Designing a minibinder for a DUF7053 domain-containing protein

The target was a DUF7053 domain-containing protein from Pleosporomycetidae.

Target sequence: MLSTTATLHHVTHLPGSISFEQAVEQLHNHVMLIQLDPEYNTHEDLPSDPSAPKEKRYKITDHMNALPAGLWGTTVTFEAHMTDLDDGVLWVIKAPMGLTQRTTWRCLKTEGLSEEDKATGMKDGEWSLVEDVEIQANRLLVGTVKGKCEENWKGTHSRFLTYLRESAA

Starting binder sequence: SEEEEERRIERAFELIGQAVEAVRNGEDTDDLVRRIGAALLKLPEHEAIFLSVILHNLGPEFLDRVVAAIEERRRQ

Here is the predicted structure of the unmutated complex.
Amino acid sequence: MLSTTATLHHVTHLPGSISFEQAVEQLHNHVMLIQLDPEYNTHEDLPSDPSAPKEKRYKITDHMNALPAGLWGTTVTFEAHMTDLDDGVLWVIKAPMGLTQRTTWRCLKTEGLSEEDKATGMKDGEWSLVEDVEIQANRLLVGTVKGKCEENWKGTHSRFLTYLRESAA
Amino acid sequence: SEEEEERRIERAFELIGQAVEAVRNGEDTDDLVRRIGAALLKLPEHEAIFLSVILHNLGPEFLDRVVAAIEERRRQ
Repeated sequence: MLSTTATLHHVTHLPGSISFEQAVEQLHNHVMLIQLDPEYNTHEDLPSDPSAPKEKRYKITDHMNALPAGLWGTTVTFEAHMTDLDDGVLWVIKAPMGLTQRTTWRCLKTEGLSEEDKATGMKDGEWSLVEDVEIQANRLLVGTVKGKCEENWKGTHSRFLTYLRESAA
Repeated sequence: SEEEEERRIERAFELIGQAVEAVRNGEDTDDLVRRIGAALLKLPEHEAIFLSVILHNLGPEFLDRVVAAIEERRRQ
């Protein structure tokens, strides 16, 4: 079976009203992060692996709204394994058909970013959300997942910023 | 068995790969649509759902054609 890897890198500048501490606090809010998925339906906690006690595990159920009702059920289940970092979160999705997606979201100083990353969007504050994604799966599936990530990441980051601003108020 | 399930998954990916090439080349896909439908019915539902994401990306109507072929097969 042909398996391949794809990577993505996305940067969103945070508003000047948001401190590092506020951003990281929300990056450690696993359930809120899971709910940024517009197809989210429900989740449940899973037991931790004793060899990785800081990794919290969740079983997530999504509604797949694009699928025809009546032929199959419209829900899919997968796992999220989430580990807090000092400046963000490591977020690993384990899904059917051997799909693994490893994502880091980090709150980093905008001035420390590459010139390309600094040029992304309007600079409003001191900090940026930096997302790095690694997708590993069958070649046909990797392209689809990468395409969805590219279509959706700005919306996902926008919802995170909305939550972040509301939580700071 | 685990081996049989793996073979069914590989067959589904093989047929979908052929459909990707056929669409790219402007070739007829009626037979592939029927064969993909049959292959999806042999998989656990959660696997068929994930493969349907690929089918949706082949074009706005491709997944609809596969679903219609499955529904036709079930009526027989």

All structures and binding outcomes described here were computed, and none was measured.

With phenylalanine 50 mutated to methionine in the binder's third helix, the predicted complex appeared more stable than that of the starting design, and this variant became the reference. Phe50 had rested against the target's Val76, Ala95 and Pro96. Methionine gave up Ala95, kept the other two and reached Met97 and Leu141. A flexible chain probably follows this uneven hydrophobic surface better than a rigid ring.

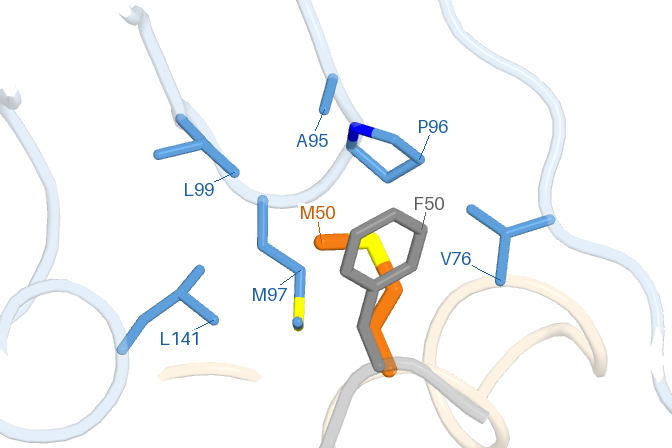
Phenylalanine 50 to methionine near target Val76, Pro96, Met97 and Leu141, with the old side chain gray, the new one orange and target residues blue. These views use one predicted model apiece and draw its polar contacts as dashes; the text counts only contacts that most of the models share.

Phenylalanine 13 to tryptophan, in the binder's first helix, lowered predicted binding, and the reference stayed. Both rings touched the target's Met1, Met97, Asn138 and Leu140, but tryptophan lost Leu141. Binder Ile9 also parted from target Met97, and binder Ile49 from target Gly73, suggesting that the larger ring disturbed the fit beyond its own site.

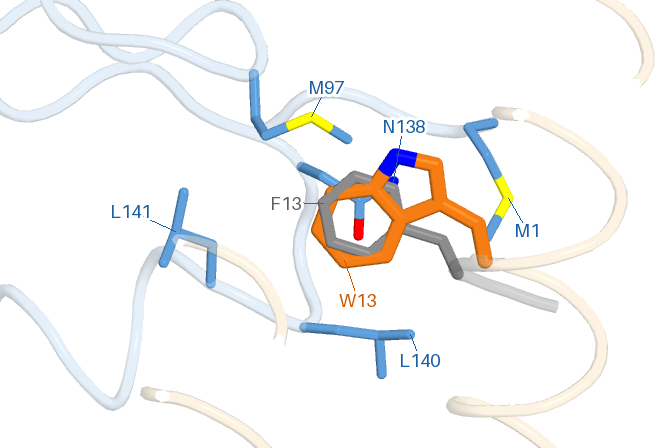
Phenylalanine 13 to tryptophan, with target Met1, Met97, Asn138, Leu140 and Leu141.

Carrying isoleucine 54 to glutamine in its third helix, the binder was predicted to be severely impaired, and the mutation was dropped. Ile54 had lain against the target's Leu140 and Leu141, whereas the variant could not be placed reliably on the target. Leucines offer an amide no hydrogen-bond partners, so burying glutamine there would probably be costly.

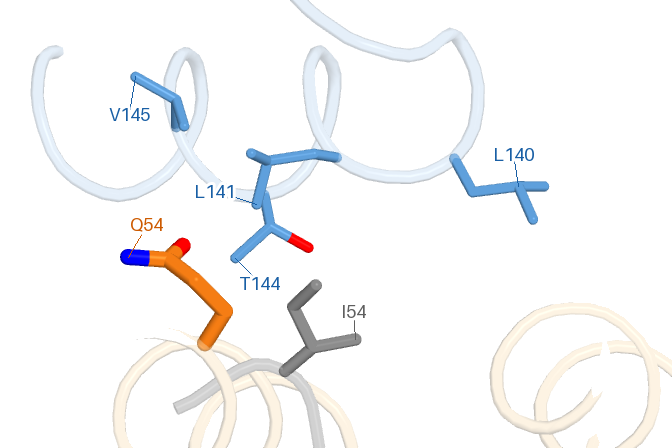
Isoleucine 54 to glutamine, with target Leu140, Leu141, Thr144 and Val145.

The predicted effect of glutamate 47 to isoleucine, also in the third helix, was an improvement, giving a new reference. Both side chains contacted the target's Met97, so the gain involved no new partner. A nonpolar side chain may simply suit methionine better than a carboxylate, which pays a penalty when shielded from water.

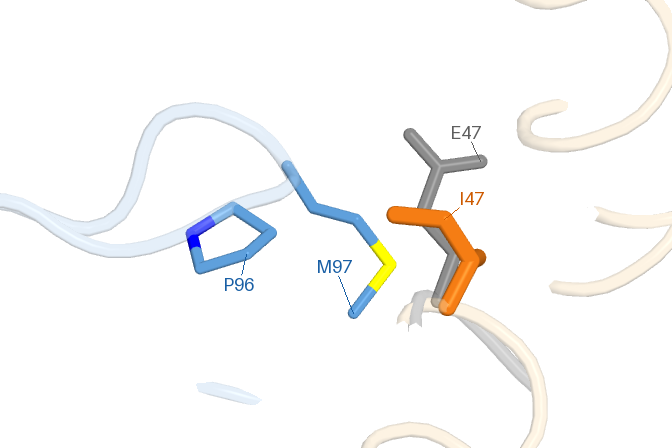
Glutamate 47 to isoleucine, with target Pro96 and Met97.

Introduced into the same helix, histidine 56 to methionine was about neutral for modelled binding and was not kept. Either residue touched the target's Ala66, and binder Ile49 gained a contact with target Leu67. The small alanine may offer too little surface to reward a more hydrophobic neighbor.

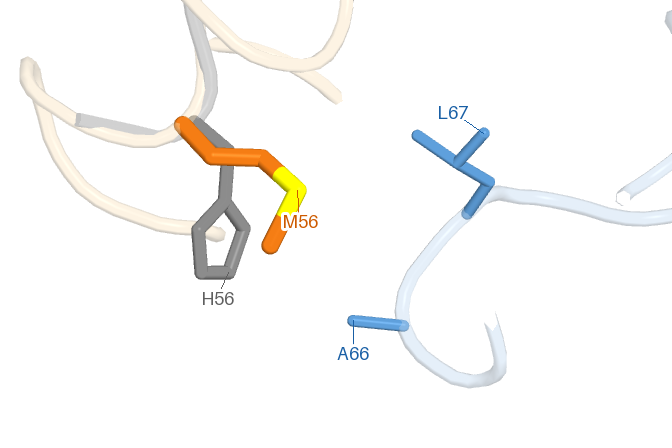
Histidine 56 to methionine, with target Ala66 and Leu67.

With leucine 40 mutated to alanine in the binder's second helix, the modelled complex appeared far less stable than the reference, which was retained. Alanine still touched the target's Trp72, as leucine had, so no change of partner explained the loss. A methyl group presumably covers much less of the broad indole ring, and it may also support the binder's own helices less well.

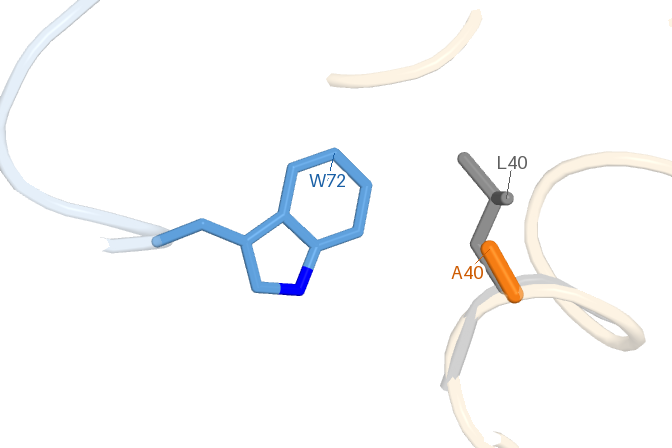
Leucine 40 to alanine, with target Trp72.

Isoleucine 49 to threonine, in the third helix, left predicted binding essentially flat, and isoleucine stayed. It had contacted the target's Trp72 and Gly73. Threonine instead hydrogen-bonded to the Gly73 backbone and touched target Thr74. The new polar interaction may have roughly repaid the lost hydrophobic one.

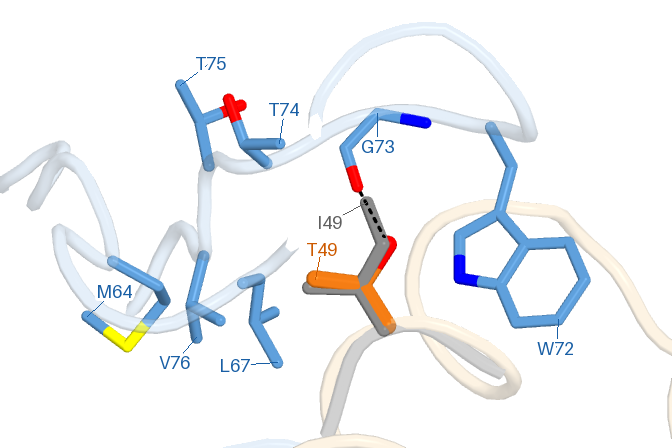
Isoleucine 49 to threonine, with target Trp72, Gly73, Thr74 and nearby residues.

Carrying both phenylalanine 13 to tyrosine and isoleucine 70 to valine, the binder was expected to bind less well than the reference, and neither mutation was kept. Tyr13 retained the target's Met97, Asn138 and Leu140 but lost Met1. In the fourth helix, the shorter Val70 held target Leu71 but no longer reached Trp72. Binder Ile9 again lost target Met97, as it had with tryptophan at 13. That repetition hints that enlarging Phe13 is disruptive, although either mutation could have caused the decline.

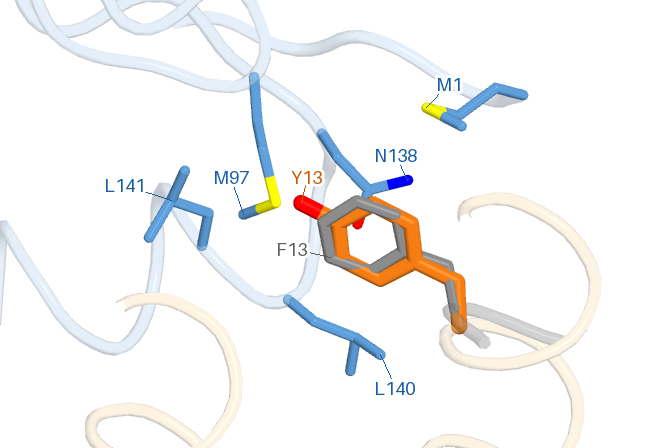
Phenylalanine 13 to tyrosine, with target Met1, Met97, Asn138, Leu140 and Leu141.

The computed effect of leucine 40 to glutamate was a large reduction in binding, so the binder kept its leucine. Where Leu40 had met the target's Trp72, the variant yielded no trustworthy arrangement of the two proteins. Together with the alanine result, this suggested that the position needs both bulk and nonpolar character.

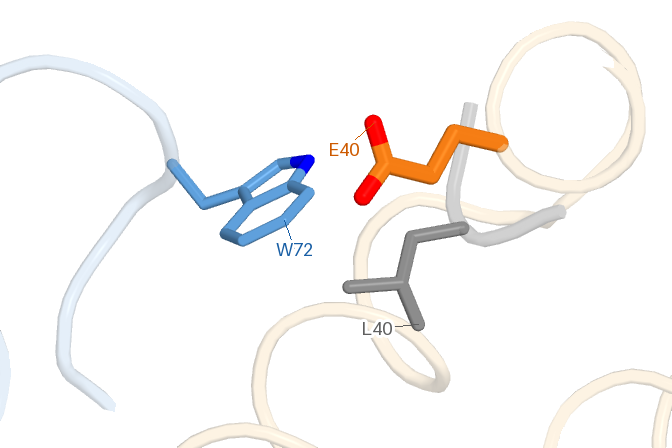
Leucine 40 to glutamate beside target Trp72, with the variant laid onto the earlier design's pose.

Introduced together, glutamate 10 to arginine and isoleucine 49 to valine were a major setback for predicted binding and were discarded. In the reference, Glu10 of the first helix touched the target's Met1, and Ile49 touched its Trp72 and Gly73. The variant's placement was too uncertain to read contacts from. Position 49 had tolerated threonine, which resembles valine in shape, so the charge reversal at 10 is a suspect. However, valine cannot make threonine's hydrogen bond, and the cause remained unresolved.

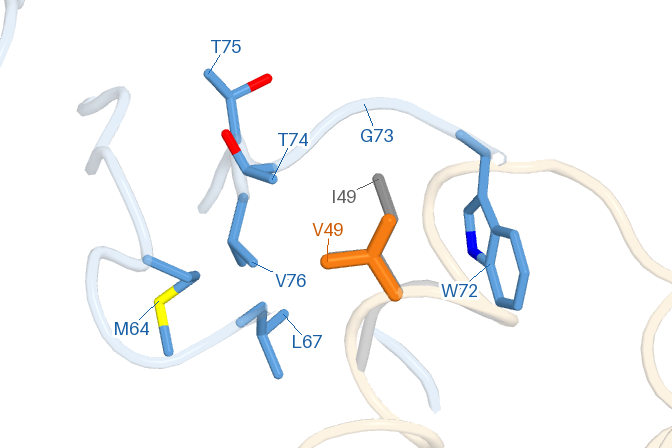
Isoleucine 49 to valine, with target Trp72, Gly73, Thr74 and nearby residues.

With glycine 17 mutated to methionine in the binder's first helix, the predicted complex appeared much less stable, and the reference stood. Gly17 had only grazed the target's Arg139 and Leu140, and with methionine no dependable binding mode emerged. Sparse contact need not mean spare room: the absence of a side chain may be what lets this helix approach the target.

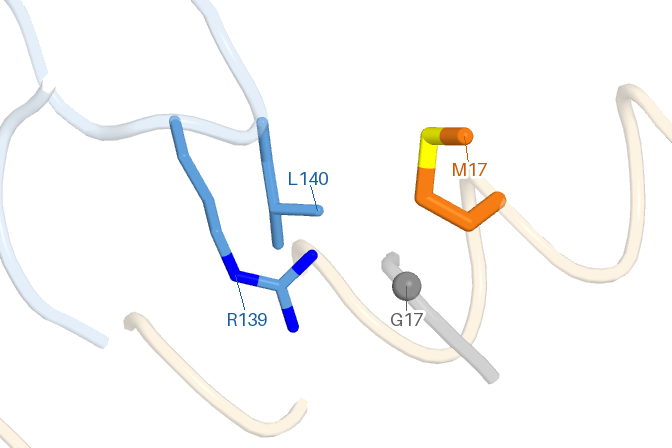
Glycine 17 to methionine, with target Arg139 and Leu140.

Histidine 46 to glutamine with asparagine 57 to aspartate, both in the third helix, raised predicted binding, and the pair entered the reference. His46 had leaned on the target's Pro96. Gln46 instead contacted its Val76 and Thr77 and hydrogen-bonded to the Thr77 backbone. Asp57 preserved asparagine's hydrogen bond to target Thr144, with less packing in this model, while binder Ile49 gained target Val76. An amide is well suited to pairing with a strand's exposed backbone, but neither mutation was tested alone, so the gain belonged to the pair.

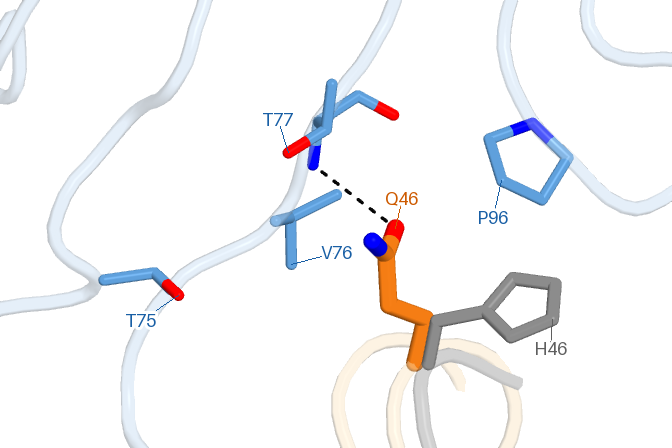
Histidine 46 to glutamine, with target Thr75, Val76, Thr77 and Pro96.

Carrying glutamate 45 to leucine in its third helix, the binder was greatly impaired in modelled binding, and glutamate was retained. Both residues lay against the target's Trp72, but only glutamate hydrogen-bonded to the backbone of target Gly73. That bond probably helps to position the loop. Unlike the glutamate at 47, this one had a polar role that a hydrocarbon could not fill.

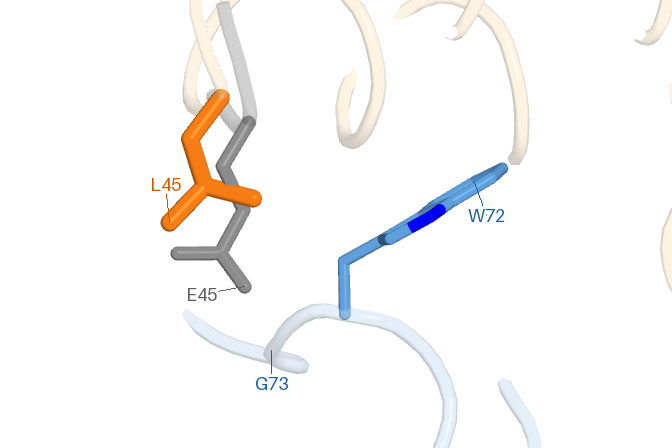
Glutamate 45 to leucine, with target Trp72 and Gly73.

The joint effect of glutamine 46 to tryptophan and methionine 50 to isoleucine was a steep fall in predicted binding, and both were rejected. The binder no longer had a convincing position on the target. Tryptophan may have been too bulky to take over glutamine's place at the target's Val76 and Thr77, or branched isoleucine may have fitted poorly against its Val76, Pro96 and Met97. The two effects could not be separated.

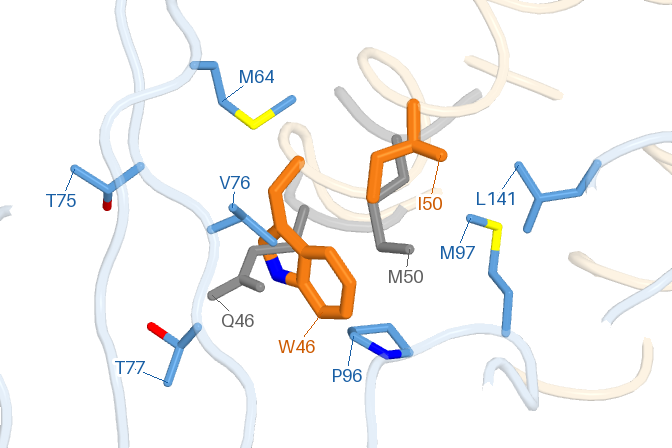
Glutamine 46 to tryptophan and methionine 50 to isoleucine, with target Val76, Thr77, Pro96, Met97 and nearby residues.

Introduced as a pair, methionine 50 to glutamate and leucine 51 to isoleucine were a severe setback for computed binding, leaving the reference unchanged. Both original residues had touched the target's Met97, and Met50 also its Val76 and Pro96. The variant's docking was too doubtful to interpret. Placing a charge on this hydrophobic patch is a plausible cause, though the altered branching at 51 may also have mattered.

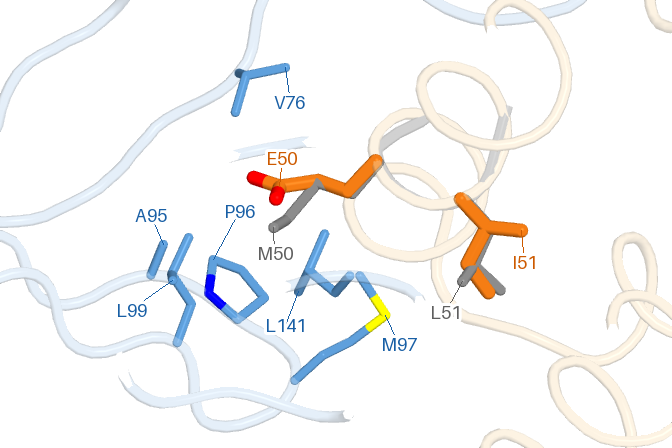
Methionine 50 to glutamate and leucine 51 to isoleucine, with target Val76, Pro96, Met97, Leu141 and nearby residues.

With valine 20 mutated to glutamate in the binder's first helix, the predicted complex appeared more stable, and this variant became the reference. Val20 had only brushed the target's Leu140, whereas Glu20 formed a salt bridge with its Arg139. Binder Met50 also regained target Leu141. This charge probably helped because it met an opposite one while sacrificing little hydrophobic contact.

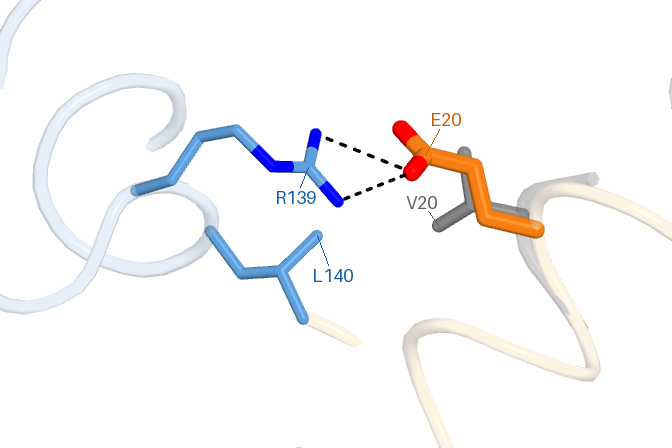
Valine 20 to glutamate, with target Arg139 and Leu140.

That variant was the best overall, with a confidently modelled interface and far better predicted binding than the starting design. It carried five mutations, which gave it Glu20, Gln46, Ile47, Met50 and Asp57.

Final binder sequence: SEEEEERRIERAFELIGQAEEAVRNGEDTDDLVRRIGAALLKLPEQIAIMLSVILHDLGPEFLDRVVAAIEERRRQ

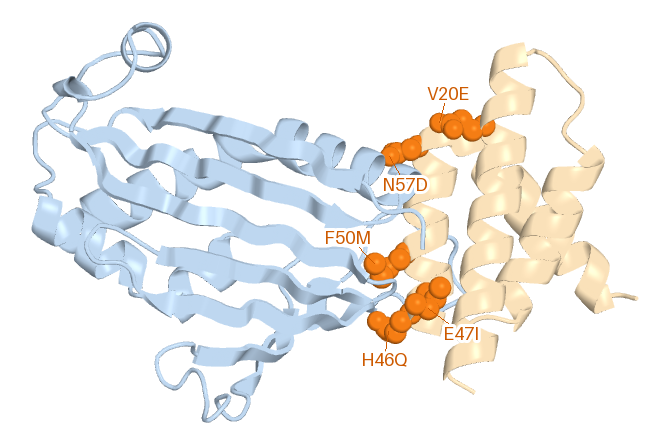
The whole final complex, with the target pale blue, the binder pale orange and side chains that differ from the start as orange spheres.

For this target, the predictions favor a binder that covers two hydrophobic regions. At the target's Val76, Pro96, Met97, Leu140 and Leu141, they favor phenylalanine at binder position 13, flexible methionine at 50 and isoleucine at 47 and 54, supported by Ile9, Ile16 and Leu51. At the target's Leu71 and Trp72, they favor a substantial nonpolar side chain such as leucine at binder position 40, with Ala48, Ile49, Val67 and Ile70 completing the cover. Position 49 also tolerates threonine, and 56 accepts histidine or methionine.

Polar side chains are favored where they have a definite partner: binder Glu45 with the target's Gly73 backbone, Glu20 with its Arg139 and, as a pair, Gln46 with its Thr75 and Thr77 backbone and Asp57 with its Thr144. The predictions argue against enlarging the binder's Phe13 or Gly17, shrinking or charging Leu40, making Ile54 polar, or trading Glu45's hydrogen bond for hydrophobic contact alone.